Binder variants against an endonuclease domain-containing protein

The target was an endonuclease domain-containing protein from Streptomycetaceae.

Target sequence: MDHCKAAGHGWSCSRTAFCKGFCAAHYQQRERGNVLRPVRERANSYRRKVCQFEGCGKETKALGLCPGHYRQQQLGKALTPLRVVERKSCRADFCIRTESAKGYCAAHYKQVAKGNEPTRIRARRTAQEVAQIRATGYGQCYECEEIVAVERFRTSGGTGLSGVCNDCQNIRTRLARFKMTKHDYDELLAFQGGKCAVCTSGEPLGKYDEWHIDHDHACCPGGTTCGECVRGILCSECNIRGVTWYESLPVQLQTFDLLNGYLNDPPARRLRWRKEAAAIDASR

Starting minibinder sequence: PSEPAIKAMQLLEIMIQYHADLEVANAKVKDFEDAGKDDTPEYDILYDEAHDIRSKLSWSLYVLLGLIEKNGLQDFFMKNLDDLDKFEEAVQ

All structures and binding effects were predicted from computer-built interfaces, and none was measured.

1. The first candidate carried V63E and E69Y. It was predicted to bind more weakly than the reference (the best design so far, here the start) and was dropped. In binder helix 2, V63 had rested against target W245 and F256, while E69 had grazed target M1. The candidate could not be placed reliably, so its contacts offered no explanation.

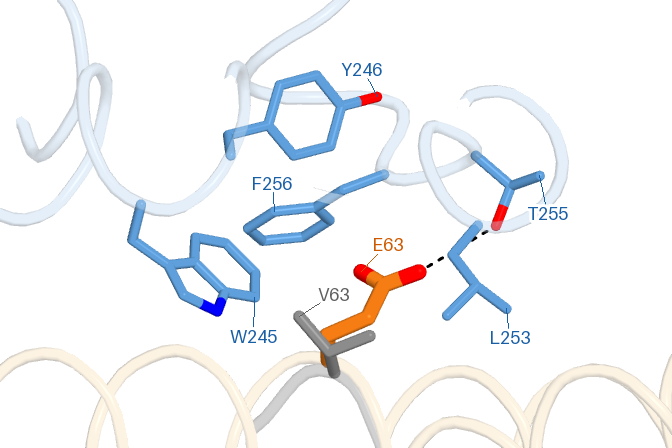
V63E beside target W245 and F256, with the old side chain gray, the new one orange and target residues blue. Each close-up shows one of several predicted models, with close polar atoms joined by dashes; the text goes by what most predictions agree on, which may be fewer bonds.

2. For the binder carrying L11R and L81V, predicted association was disfavored, and the reference stood. L11 in helix 1 had brushed target L253, and L81 in helix 4 had nestled against target F18, A24 and Q28. No dependable pose emerged, but either adding charge at 11 or shortening the side chain at 81 could have disturbed nonpolar packing.

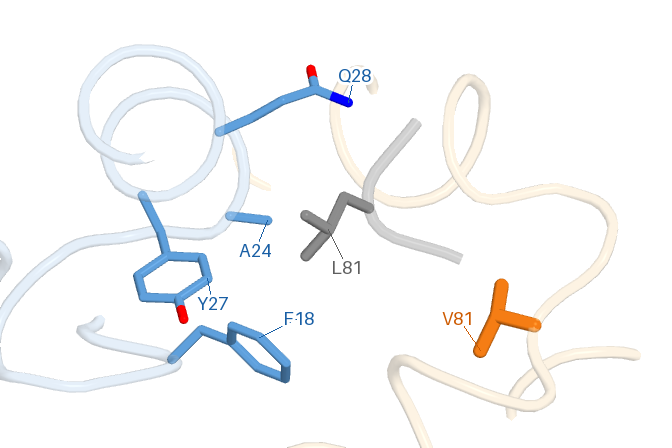
L81V laid onto the earlier design's pose, near target F18, A24 and Q28.

3. In summary, D52E with D85E was a neutral change in predicted binding and was not kept. Both swaps lengthened an acidic side chain. Position 52 in helix 2 lost its salt bridge to target R241, and position 85 in helix 4 traded bridges to target R15 and R40 for a hydrogen bond to target Q28. New contacts from binder Y47 may have compensated.

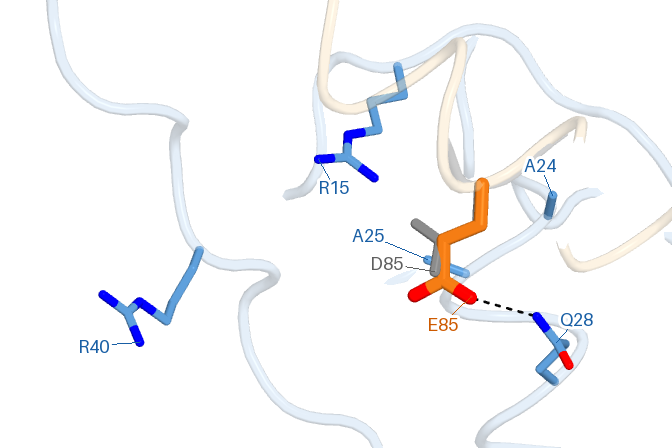
D85E with target R15, Q28 and R40.

4. L11D and K70I rendered the binder less potent in prediction, and both were discarded. Binder L11 had lightly touched target L253, as K70 in helix 2 had target D257. The new pose was uncertain, leaving two plausible costs: a charge replacing leucine, and a positive charge removed from beside an acid.

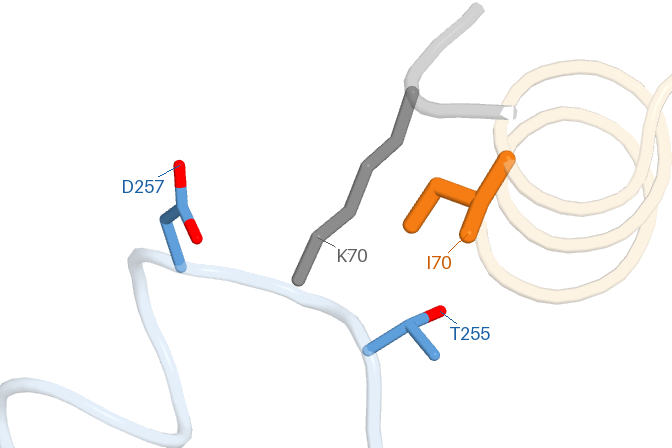
K70I near target T255 and D257.

5. Under Y47T and V63E, both in helix 2, the modelled interaction was about as favorable as before, and the reference stayed. T47 lay against target Y46 in place of the tyrosine's hydrogen bond to the target R47 backbone. E63 kept target F256 but lost W245. Glutamate at 63 was thus tolerable in this pairing, which cautioned against blaming it alone for candidate 1.

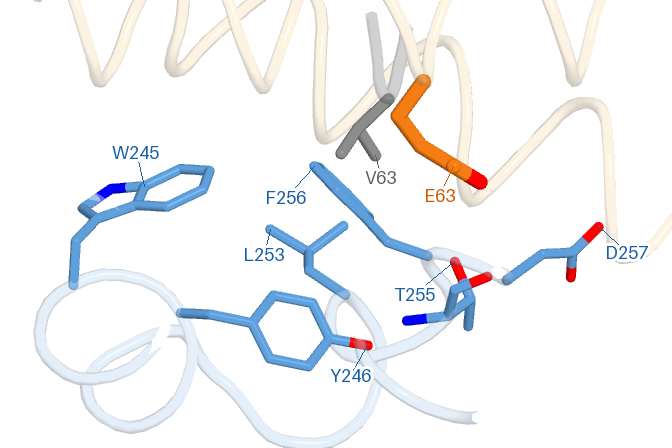
V63E among target W245, F256 and D257.

6. S60A and Y62D were evaluated together in helix 2. This binder was predicted to bind far more strongly and became the reference. A60 still met target W245, while D62 kept target F256 and released M1. Alanine favors helices and may have suited the tryptophan face, and aspartate may have benefited from nearby target R42, with which it formed a salt bridge. Neither swap was tested alone.

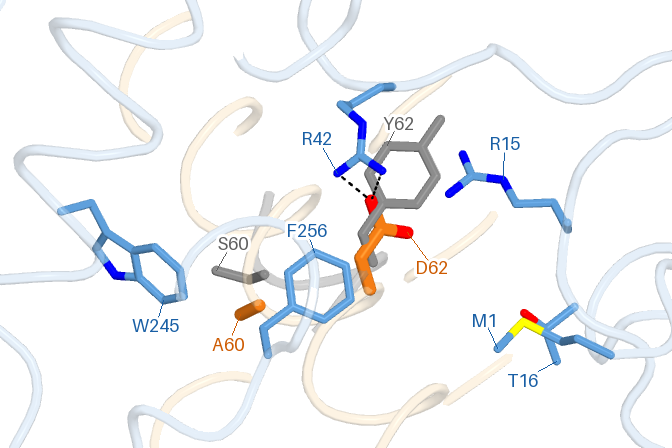
Y62D and S60A with target M1, R42, W245 and F256.

7. With N26E and R54F, predicted association was favored over the reference, and both were carried forward. Position 26 in helix 1, previously without a stable partner, hydrogen-bonded to target Y46. In helix 2, R54 had only skimmed target S45, whereas F54 packed against target R40 and Y46. Adding an acid and replacing a positive charge with a ring plausibly suited this arginine-rich loop.

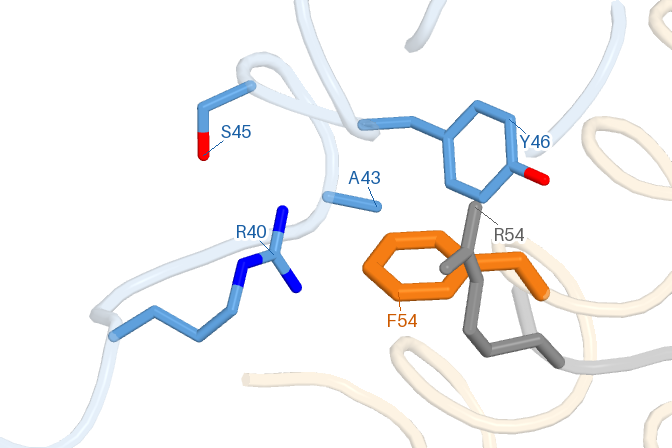
R54F beside target R40, S45 and Y46.

8. H51Y with F54Y amounted to no clear change in computed binding and was set aside. In helix 2, Y51 reproduced histidine's packing against target Y46 and R241 and its hydrogen bond to target E237. Y54 held target Y46 but lost R40. Retaining rings at both sites probably preserved most of the fit.

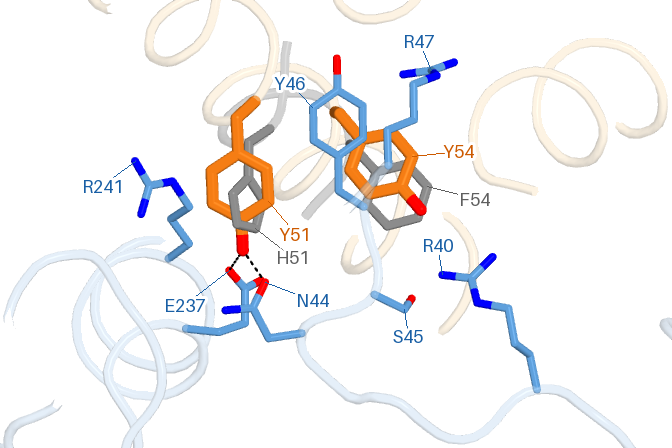
H51Y and F54Y with target R40, Y46, E237 and R241.

9. H51Y and S58R made the binder much less potent in prediction and were rejected. S58 in helix 2 had sat at the edge of target R40 and R42. R58 formed a salt bridge with target E237, Y51 lost its hydrogen bond to that residue, and the binder shifted. Since H51Y had been tolerated in candidate 8, the bulky arginine was the likelier cause, despite its new bridge.

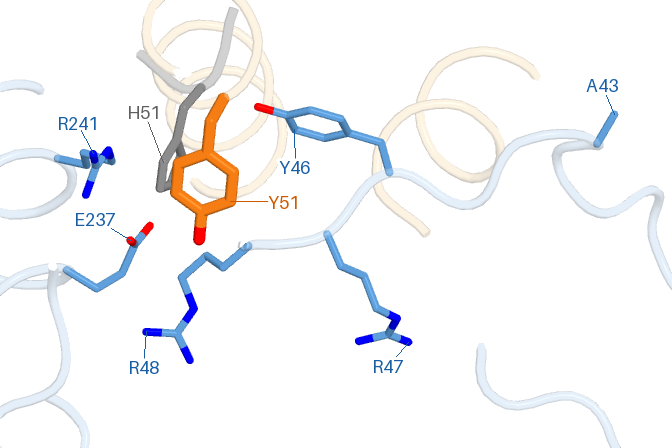
H51Y among target Y46, R47, R48 and R241.

10. Under L67T and Q74F, the predicted interaction was strongly disfavored, and neither was retained. Position 67 in helix 2 switched from packing against target T255 to hydrogen bonding with it. Position 74 in helix 3 extended its reach from target F18 to C19 and Y27 as well. Although binder W59 lost target R42, the contacts did not readily explain so large a decline.

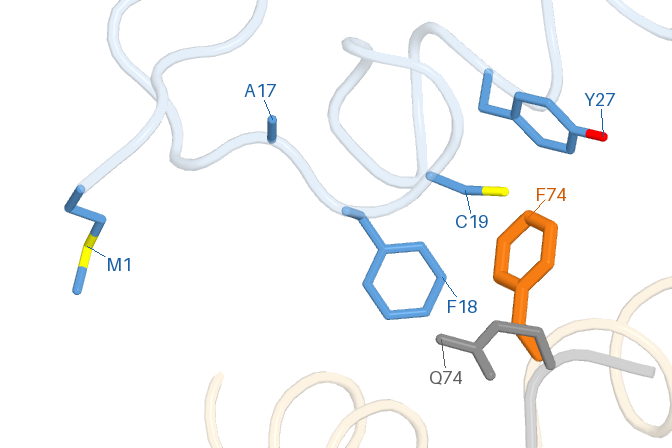
Q74F near target F18, C19 and Y27.

11. The next candidate combined Y47M and H51V in helix 2. It was expected to bind about as strongly as the reference, which remained. M47 gave up a hydrogen bond to the target Y46 backbone, and V51 kept target Y46 but lost R241 and E237. New bonds from binder W59 to target E237 and binder E69 to target R15 may have offset this.

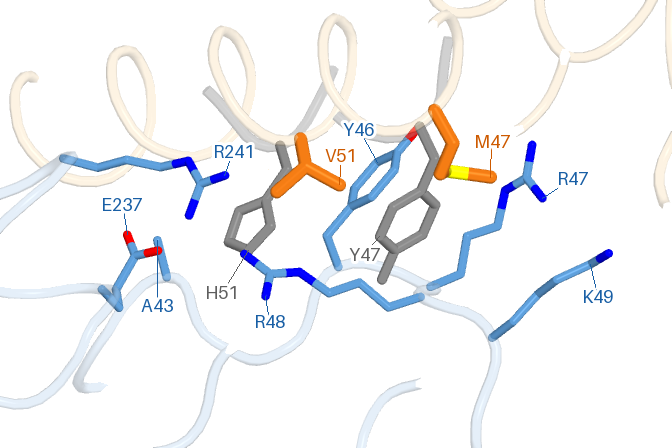
H51V and Y47M with target Y46, R47, E237 and R241.

12. For the binder carrying E33D and M78V, computed association was weaker, so the reference held. D33 in helix 1 turned a marginal contact with target K49 into a salt bridge. In a binder loop, M78 had leaned on target C19, but the shorter valine scarcely reached target F18. Lost nonpolar packing may have outweighed the added charge pair.

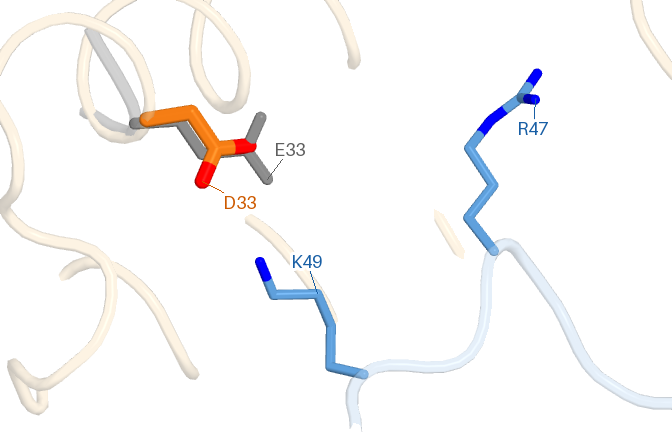
E33D beside target R47 and K49.

13. The predicted verdict on D85Q with Q92E was neutral, and neither was adopted. Q85 in helix 4 stayed against target Q28 but, lacking charge, lost the reference's salt bridge to target R32. Terminal residue 92, formerly loosely engaged, gained a bridge to target R37 and a backbone hydrogen bond with target R40. These changes may have cancelled out.

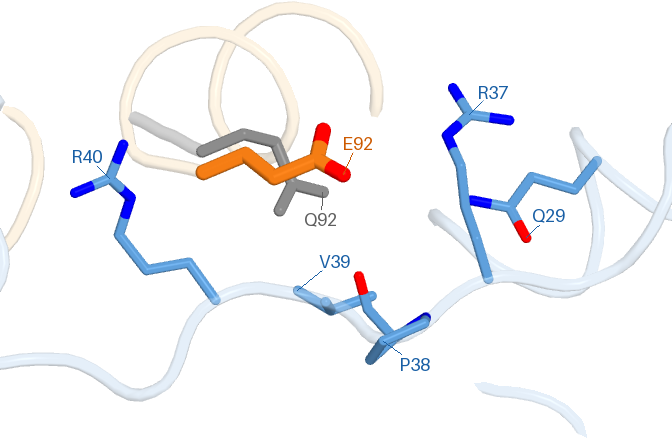
Q92E near target R37 and R40.

14. G66E and E88Q rendered the binder more potent in prediction, making it the new reference. G66 in helix 2 had lacked a lasting contact, whereas E66 packed against target F256 and D257 and hydrogen-bonded to the latter's backbone, despite their like charges. In helix 4, Q88 left target A25 for R15 and hydrogen-bonded to the target backbone at T16 and A24. Unlike glutamate, glutamine can donate as well as accept such bonds. The pose also moved, so credit could not be divided.

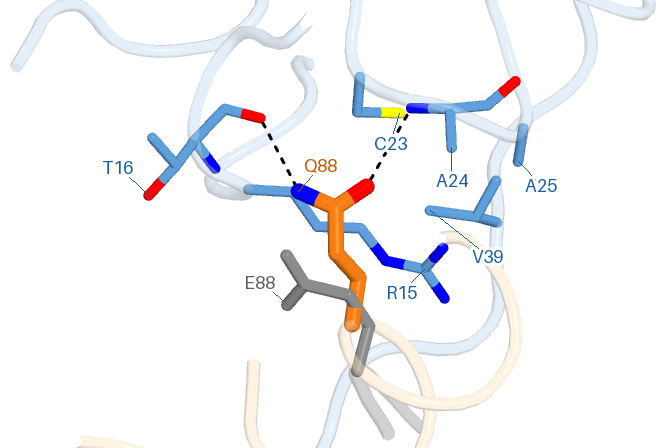
E88Q with target R15, T16, A24 and A25.

15. Under K7E and E89D, predicted binding was essentially unaffected, and the reference was retained. Position 7 in helix 1 lay against target Q252 and L253 with either charge, suggesting that its sign mattered little. D89 in helix 4 replaced glancing contacts with salt bridges to target R15 and R40, without evident net benefit.

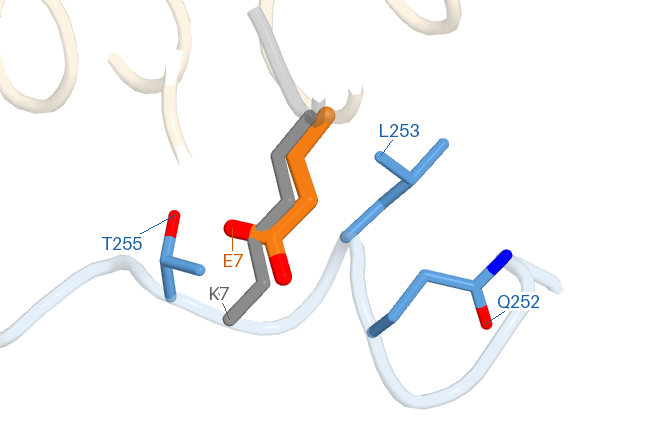
K7E beside target Q252 and L253.

16. D44N and D48S were evaluated in helix 2. This binder was predicted to match the reference and did not replace it. Position 44 remained peripheral, near target R48 before and K61 after. S48 lost aspartate's salt bridge to target K207, which therefore seemed dispensable, as bridges competing with water often are.

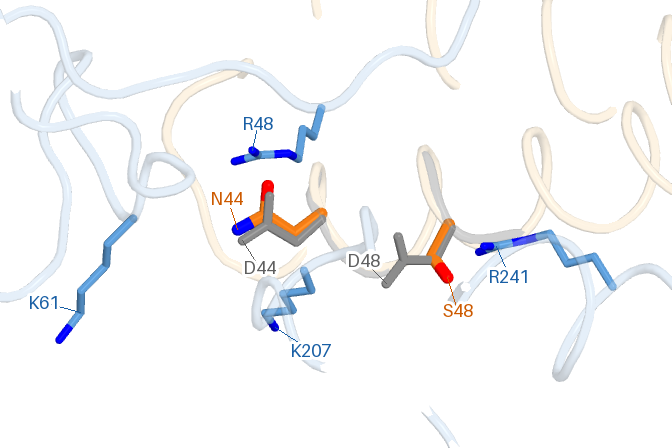
D48S and D44N with target R48, K61, K207 and R241.

17. For the binder carrying L11M and H51R, modelled association was on par with the reference, which stayed. M11 in helix 1 made fuller contact than leucine, meeting target L249 and L253. R51 in helix 2 exchanged a hydrogen bond to target E237 for a salt bridge to target E59, but repulsion from target R241 may have offset any gain.

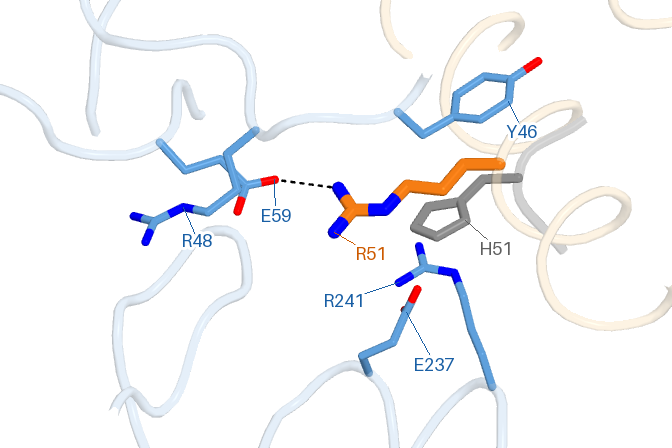
H51R among target Y46, E59, E237 and R241.

The best design overall was candidate 14, carrying N26E, R54F, S60A, Y62D, G66E and E88Q. It was predicted to bind far better than the start, with a confidently modelled interface.

Final sequence: PSEPAIKAMQLLEIMIQYHADLEVAEAKVKDFEDAGKDDTPEYDILYDEAHDIFSKLSWALDVLLELIEKNGLQDFFMKNLDDLDKFQEAVQ

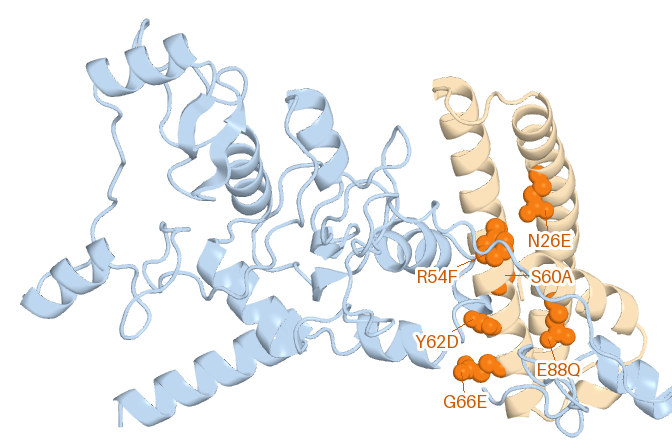
The whole final complex, with the target pale blue, the binder pale orange and side chains that differ from the start as orange spheres.

The predictions favored a binder covering two largely nonpolar patches. Binder W59, A60 and V63 supplied a large ring and small hydrophobic side chains around target W245 and F256. Binder L65, I68, F77, M78, L81 and L84 surrounded target F18. Several of these were never varied, so their importance was inferred from contacts.

Around these patches, the predictions favored an acid at binder position 26 and an aromatic ring at 54, facing target R42 and Y46. They also favored acids at 62 and 66 near target F256, and an amide at 88 to bond with the target backbone. Each preference came from paired swaps. Binder positions 7, 47, 48 and 51 were more permissive.

With the same caveat, the predictions argued against charge at binder position 11, shorter side chains at 78 and 81, arginine at 58, and the pairs V63E with E69Y and L67T with Q74F. An extra salt bridge was an unreliable sign of better predicted binding, particularly when packing was lost elsewhere.